# Editing a nanobody against a Bacillales LuxR-type protein

The target was an HTH luxR-type domain-containing protein from Bacillales.

Target sequence: MPFLYKLTELGNITFDQLPSRILTRREWEVLQLLADGHNNKSISVRLFVSESTVKNHLSSIMRKLKVNDRTAAVIKALRNNWVS

Starting nanobody, numbered sequentially along the chain: QVQLVESGGGLVRTGGSLRLSCAASGSLASILRAKWYRQAPGLQREWIATINLLGRVTYASSVEGRFTGSRENEETVYLYLNNLEPEDTAVYYCEVLSPETLETYWGQGTQVTVSS

Folding the sequences together gives this model.
């Protein structure tokens, strides 16, 4: 889909509408693990935090990325090449 | 301003090893994801490895088993080049994605020359 890099045909990347600096390092780690297919329990084990902490991070990610669920967060991250 | 510095290149004999490093410095010095590329004279730039935030590495088939990528920390990644052959001669580049800007940055490259 060519539109991930062409969300603005004028060359300005739509990332300025998403202030990309607002995800914390921990939130980026959670998002990468979501993209790898891990559930909240697996993420909590891998990051040595509680599942409640993972849920809080996921809620923050969804709010900051302006998406309504975890699948949408992962899709946005993959289509923007933020995770791999 | 963000600067990327590749280093560790040089001249080695066939079968030799080198460690390349890619270090982000200046403002916003952090690496969300790094990619290593190389470019031999007259050829197109070739992707060789991707190192994600968690340190997982994927490789191009041309180097799998001989090259090893790793993440040292948030600012620095390495590429270990083992069992080098003359066809590995190239300028090696890193491209990094900044979590602060969500933009990619390229270093100026480091020359690797493998003699027979």
């Amino acid at each position: 889909m060519p539109f991930l890099y062409k969300l603005t045909e004028l060359g300005n990347i739509t990332f300025d509408q998403l202030p990309s600096r607002i995800l914390t390092r921990r939130e980026w780690e959670v998002l990468q693990l979501l993209a790898d297919g891990h559930n909240n329990k697996s993420i909590s084990v891998r990051l040595f935090v509680s599942e409640s902490t993972v849920k809080n991070h996921l809620s923050s990610i969804m709010r900051k990325l302006k998406v309504n669920d975890r699948t949408a967060a992962v899709i946005k991250a993959l289509r923007n090449n933020w995770v791999s | 301003q963000v600067q990327l510095v590749e280093s560790g290149g040089g001249l080695v004999r066939t079968g030799g090893s080198l460690r390349l490093s890619c270090a982000a410095s200046g403002s916003l010095a952090s690496i969300l994801r790094a990619k290593w590329y190389r470019q031999a004279p007259g050829l197109q730039r070739e992707w060789i490895a991707t190192i994600n935030l968690l340190g997982r590495v994927t490789y191009a088939s041309s180097v799998e088993g001989r090259f090893t990528g790793s993440r040292e920390n948030e600012e620095t990644v390495y590429l270990y080049l083992n069992n080098l052959e003359p066809e590995d001669t190239a300028v090696y580049y890193c491209e990094v994605l900044s979590p602060e800007t969500l933009e990619t940055y390229w270093g100026q490259g480091t020359q690797v020359t493998v003699s027979s």

All structures here were computed, and the binding outcomes are predictions drawn from them, not measurements.

## Design 1: Leu53Ile

Leu53Ile, in CDR2, gave a better predicted binder than the starting nanobody. Leucine had rested against the target's helical residues Trp28 and Glu29. Isoleucine kept both and also reached Arg25 and Gln32, although the binder's Leu32 lost touch with target Trp82. The two side chains are equally large, so the gain probably came from shape, with earlier branching fitting the helix surface more closely. This became the running best.

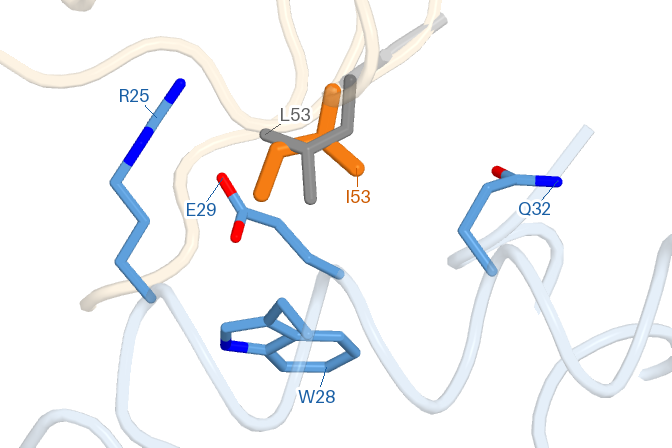
Leu53Ile beside target Arg25, Trp28, Glu29 and Gln32, with the old side chain in gray, the new one in orange and target residues in blue. In every panel, a dashed line is a polar contact in that particular model; the discussion ignores those that don't recur across predictions.

## Design 2: Asn52Thr + Arg56His

With Asn52Thr + Arg56His, both in CDR2, predicted affinity was lower. Threonine lay against target Gln32 just as asparagine had. Arg56, however, had made a salt bridge to target Asp36 and a hydrogen bond to the backbone of Ser84, and the shorter, mostly neutral histidine held no lasting contact. That loss is the likelier cause, though the edits were not separated. Neither was kept.

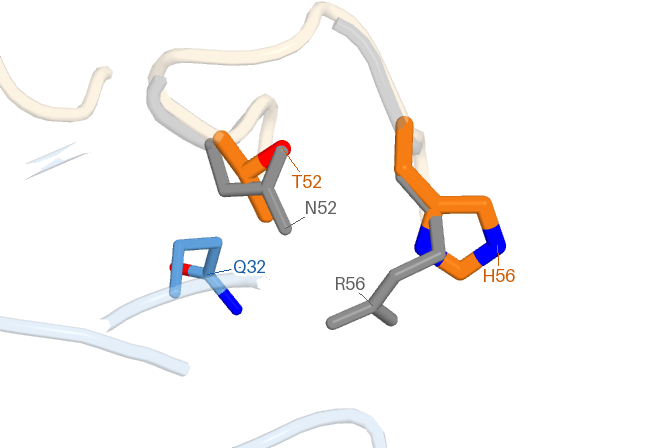
Asn52Thr + Arg56His near target Gln32, with the old binder laid onto the new pose.

## Design 3: Ile53His

Ile53His was predicted to be severely damaging. Isoleucine had fitted against target Arg25, Trp28, Glu29 and Gln32, whereas the histidine variant could not be placed reliably on the target. A flat, polar ring may be a poor substitute for a branched hydrocarbon here, but there were no dependable new contacts to test that idea against. Ile53 stayed.

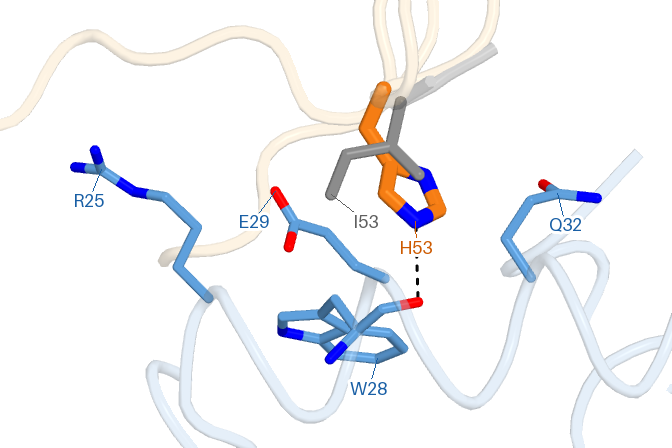
Ile53His with target Arg25, Trp28, Glu29 and Gln32.

## Design 4: Leu32Phe

Leu32Phe, in CDR1, made a much poorer predicted binder. Phenylalanine leaned on target Trp28 as leucine had, so the contact alone does not account for the drop. The binder did shift on the target, which suggests that the rigid ring could not be accommodated in the original arrangement. Leucine was retained.

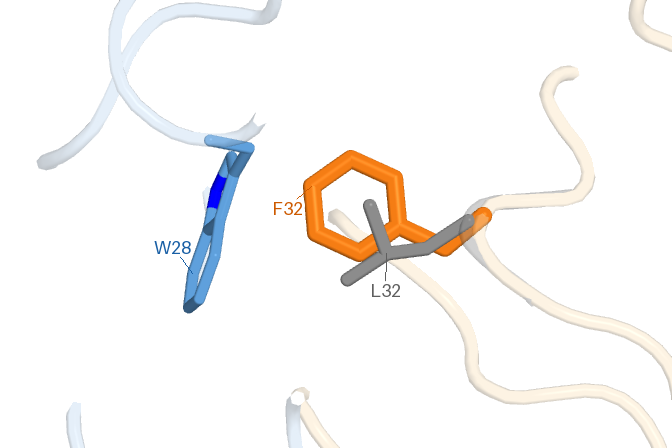
Leu32Phe next to target Trp28, with the old binder laid onto the new pose.

## Design 5: Ile31Gly + Leu32Met

Predicted affinity fell with the CDR1 pair Ile31Gly + Leu32Met. Position 31 only grazed target Arg25, before and after. Methionine gave up the hold that leucine had on target Trp28, and as the binder moved, its Ile53 also left Trp28 and its Arg56 lost the hydrogen bond to the Ser84 backbone. A flexible methionine or a loop loosened by glycine could have been responsible. The running best was unchanged.

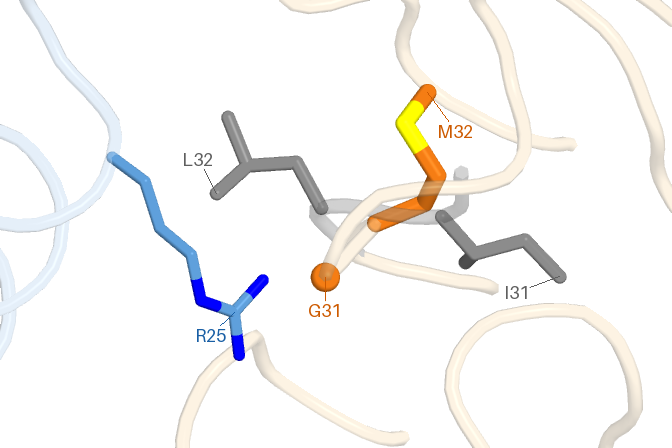
Ile31Gly + Leu32Met near target Arg25, with the old binder laid onto the new pose.

## Design 6: Leu54Tyr

The CDR2 edit Leu54Tyr lowered predicted affinity sharply. Leucine had covered Glu29, Gln32 and Leu33 on the target helix, and tyrosine kept Gln32 and Leu33 but no longer met Glu29. Coverage of the Glu29 end of this patch may therefore matter, although that is a modest change for so large a penalty. The edit was dropped.

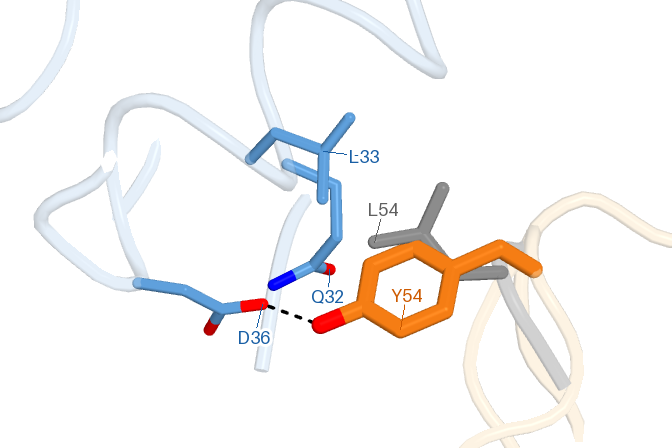
Leu54Tyr with target Gln32, Leu33 and Asp36, the old binder laid onto the new pose.

## Design 7: Leu102Glu

In CDR3, Leu102Glu was predicted to be highly damaging. Leucine had lain against both Trp28 and Trp82 of the target, and with glutamate no trustworthy binding arrangement emerged. The likely reason is the loss of a close nonpolar fit to the tryptophans, compounded by the cost of taking a carboxylate out of water. Leu102 remained.

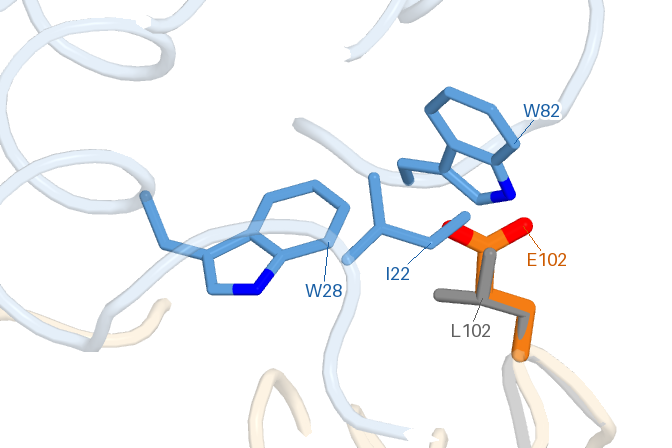
Leu102Glu with target Ile22, Trp28 and Trp82, the variant laid onto the earlier design's pose.

## Design 8: Leu54Trp + Arg56Lys

Leu54Trp + Arg56Lys was predicted to be tolerated, about level with the running best. Tryptophan preserved leucine's contacts with target Glu29, Gln32 and Leu33, added a hydrogen bond to the Glu29 backbone and extended to Arg46 and Leu47. Lysine merely brushed target Asp36, giving up arginine's salt bridge and its bond to Ser84.

A gain at 54 may have offset a loss at 56, but neither edit was tried alone. Evidently a large ring at 54 was not ruled out, and this one, unlike tyrosine, stayed on Glu29. The pair was not carried forward.

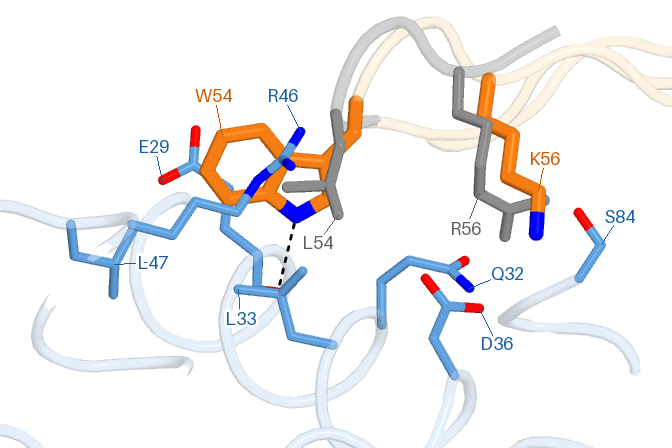
Leu54Trp + Arg56Lys with target Glu29, Gln32, Leu33, Asp36, Arg46, Leu47 and Ser84.

## Design 9: Arg33Leu

Arg33Leu, in CDR1, was predicted to be advantageous. Arginine had offered a hydrogen bond to the backbone of target Asn81, whereas leucine settled against Trp82, Val83 and Ser84 in the same loop. The binder's Leu32 also regained Trp82, and its Asn52 formed a hydrogen bond to the Ser84 backbone. A compact hydrophobic group seems to suit this largely nonpolar stretch better than a long charged one, perhaps letting neighboring residues seat more closely too. This design became the running best.

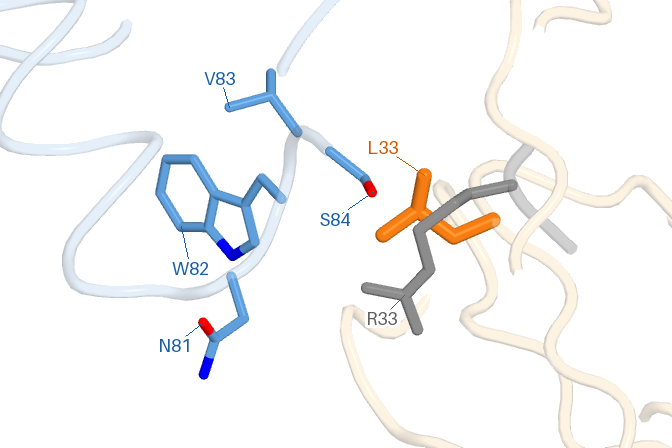
Arg33Leu against target Asn81, Trp82, Val83 and Ser84.

## Design 10: Leu102Phe

Leu102Phe yielded a far poorer predicted binder. In place of leucine's packing against target Trp28 and Trp82, there was again no reliably modeled complex. Since phenylalanine is nonpolar, hydrophobicity alone was apparently not enough. Together with the glutamate result, this suggests that the site depends on leucine's size and shape as well. Leucine stayed.

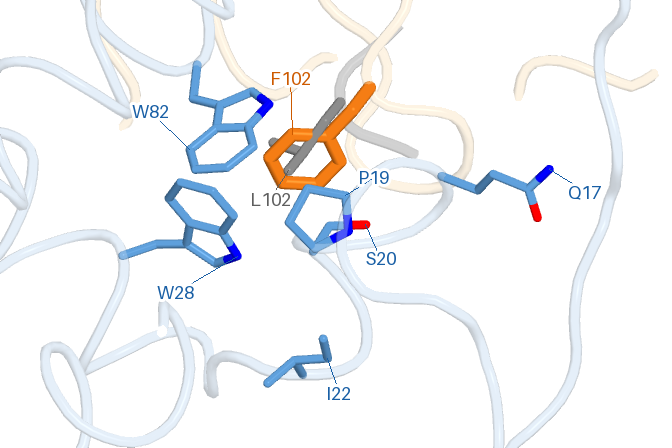
Leu102Phe with target Gln17, Pro19, Ser20, Ile22, Trp28 and Trp82.

## Design 11: Leu32Ser + Leu33Ser

Predicted affinity was much lower for Leu32Ser + Leu33Ser. Between them, these binder leucines had covered target Trp28, Trp82, Val83 and Ser84. Ser32 only skimmed Trp82, and Ser33 found no stable partner. The binder shifted, gaining a backbone hydrogen bond from Pro99 to target Trp28 but losing the one from Asn52 to Ser84. Small polar side chains probably left too much hydrophobic surface uncovered, and both edits were discarded.

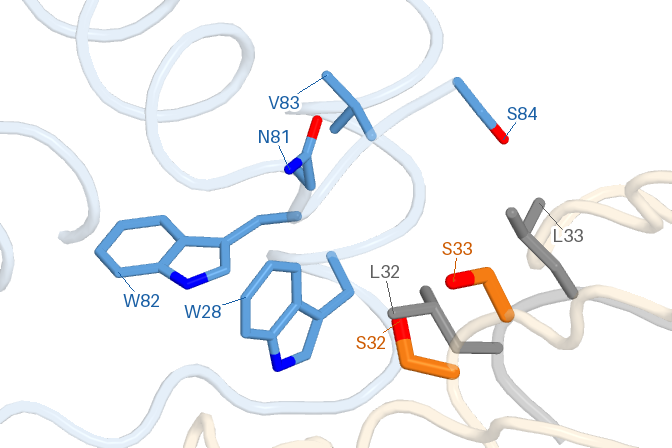
Leu32Ser + Leu33Ser with target Trp28, Asn81, Trp82, Val83 and Ser84.

## Design 12: Leu54Ala + Arg56Tyr

The combination Leu54Ala + Arg56Tyr was predicted to be strongly damaging. Alanine still touched target Gln32 and Leu33 but, like tyrosine at 54 earlier, missed Glu29. Tyr56 replaced neither of arginine's interactions with Asp36 and Ser84. The binder moved, and its Asn52 exchanged the bond to the Ser84 backbone for another with the same residue. Weaker packing and the lost salt bridge may both have contributed, and the running best stood.

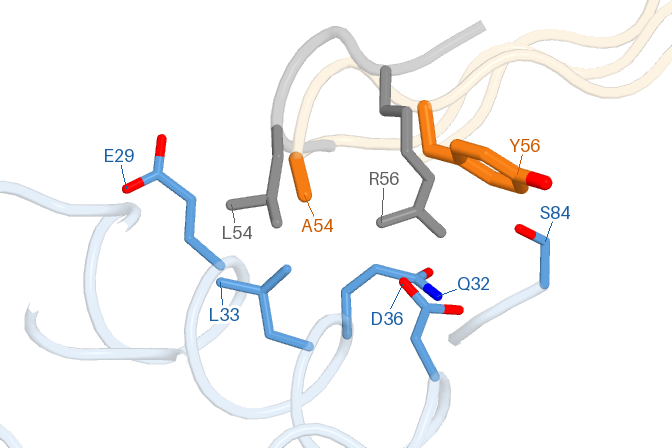
Leu54Ala + Arg56Tyr with target Glu29, Gln32, Leu33, Asp36 and Ser84.

## Design 13: Pro99Tyr + Glu100Leu

Pro99Tyr + Glu100Leu, in CDR3, raised predicted affinity. Proline had contacted only target Trp28, while tyrosine spanned Trp28 and Arg25. Glu100 had made no persistent contact, and leucine there lightly touched target Ile22. An aromatic ring can lie well against both a tryptophan and an arginine, but removing a charge or freeing the backbone from proline could also have helped, so the credit belongs to the pair. Both edits entered the running best.

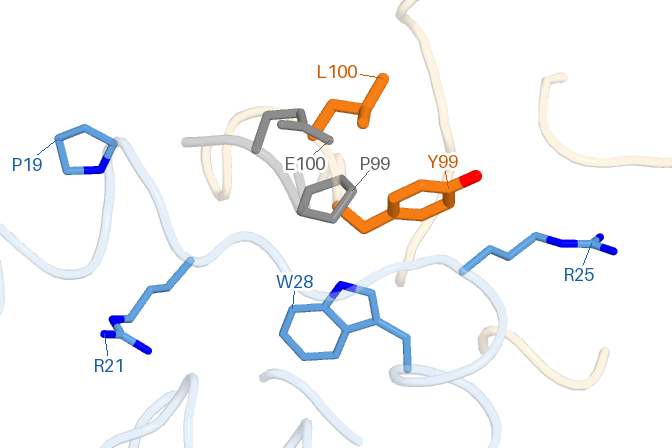
Pro99Tyr + Glu100Leu with target Pro19, Arg21, Arg25 and Trp28.

## Design 14: Val57Thr

Val57Thr left predicted affinity essentially unchanged. Neither side chain at this CDR2 position engaged the target consistently. Threonine is close to valine in shape, and its hydroxyl presumably made little difference away from the interface. The running best kept valine.

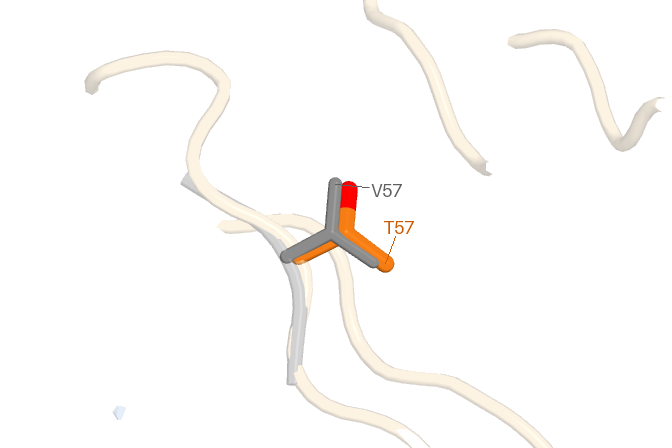
Val57Thr, with the old binder laid onto the new pose and no target residue close enough to be drawn.

## Design 15: Leu32Trp + Tyr99Trp

A much poorer predicted binder came from Leu32Trp + Tyr99Trp. The binder's Trp32 kept leucine's contacts with target Trp28 and Trp82 and added a hydrogen bond to the Trp82 backbone. Trp99 stayed on target Trp28 but lost Arg25. The binder also shifted, breaking the bond from its Arg56 to the Ser84 backbone. The extra bulk around Trp28 may have displaced it, at a cost the new hydrogen bond did not repay. Neither edit was retained.

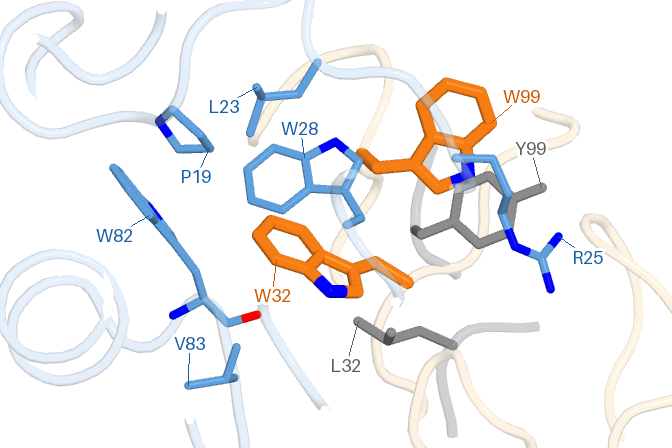
Leu32Trp + Tyr99Trp with target Pro19, Leu23, Arg25, Trp28, Trp82 and Val83.

## Design 16: Leu32Ile + Thr50Ser

Leu32Ile + Thr50Ser brought a large fall in predicted affinity. Isoleucine held target Trp28 but lost Trp82, while position 50 in CDR2 made only glancing contact with Ser84 either way. The binder moved, and its Leu33 came away from target Trp82 and Val83. The altered branching at 32 is the more plausible cause, although Thr50Ser cannot be excluded. The swap that helped at 53 did not transfer to this setting, and the pair was set aside.

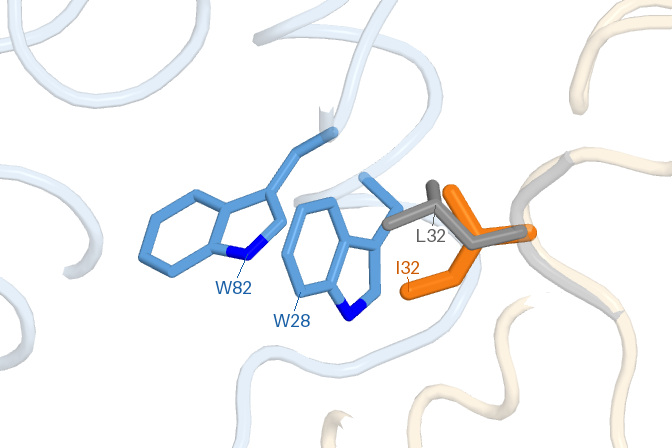
Leu32Ile with target Trp28 and Trp82, the old binder laid onto the new pose.

## Design 17: Leu97Tyr

Leu97Tyr, in CDR3, was predicted to be damaging. Tyrosine preserved leucine's packing on target Trp82 and added a hydrogen bond to it. Elsewhere, though, the binder's Leu33 lost target Val83 and its Leu102 lost Trp28. The larger ring seems to have gained its bond at the expense of the surrounding hydrophobic fit, and it was not kept.

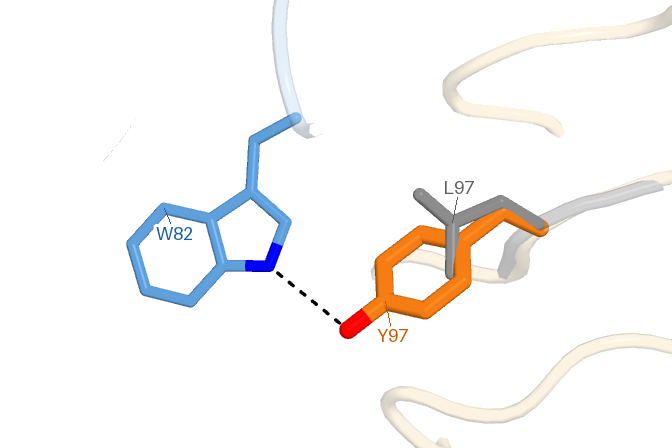
Leu97Tyr beside target Trp82, with the old binder laid onto the new pose.

## The best design and what the target wants

Design 13 was the best overall, carrying Leu53Ile + Arg33Leu + Pro99Tyr + Glu100Leu. It was a far better predicted binder than the starting nanobody, and its interface was modeled with confidence.

Final sequence: QVQLVESGGGLVRTGGSLRLSCAASGSLASILLAKWYRQAPGLQREWIATINILGRVTYASSVEGRFTGSRENEETVYLYLNNLEPEDTAVYYCEVLSYLTLETYWGQGTQVTVSS

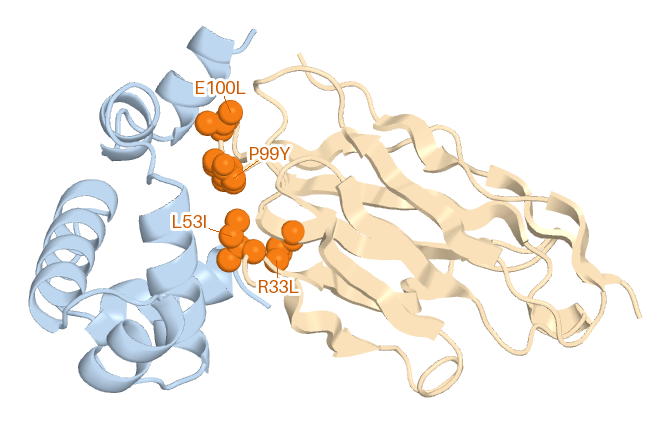
The whole final complex, with the target in pale blue, the binder in pale orange and side chains that differ from the start as orange spheres.

The predictions favor a close hydrophobic fit around the target's Trp28 and Trp82. Binder leucines at 32 and 102 contacted both rings, Leu97 rested on Trp82, and leucine at 33 covered Trp82 through Ser84 in preference to arginine. Every design that replaced Leu32 was a poorer predicted binder and shifted on the target, though most carried a second edit.

Along the target helix, the predictions favor isoleucine at binder position 53 and a side chain at 54 that covers Glu29 as well as Gln32 and Leu33. Leucine did this, as did tryptophan in a paired edit. Tyrosine at 99, introduced with leucine at 100, extended the packing from Trp28 to Arg25.

Polar contacts completed the modeled interface. Binder Arg56 paired with target Asp36 and bonded to the Ser84 backbone, a role that histidine, lysine and tyrosine did not reproduce. Binder Asn52 also bonded to that backbone, and framework Glu74, which was never edited, formed a salt bridge with target Arg25.

The predictions argue against aromatic rings at 32, 97 and 102, histidine at 53, and small polar or charged replacements for the leucines facing the tryptophans. An added hydrogen bond was not enough to raise predicted affinity when the surrounding contacts were disturbed.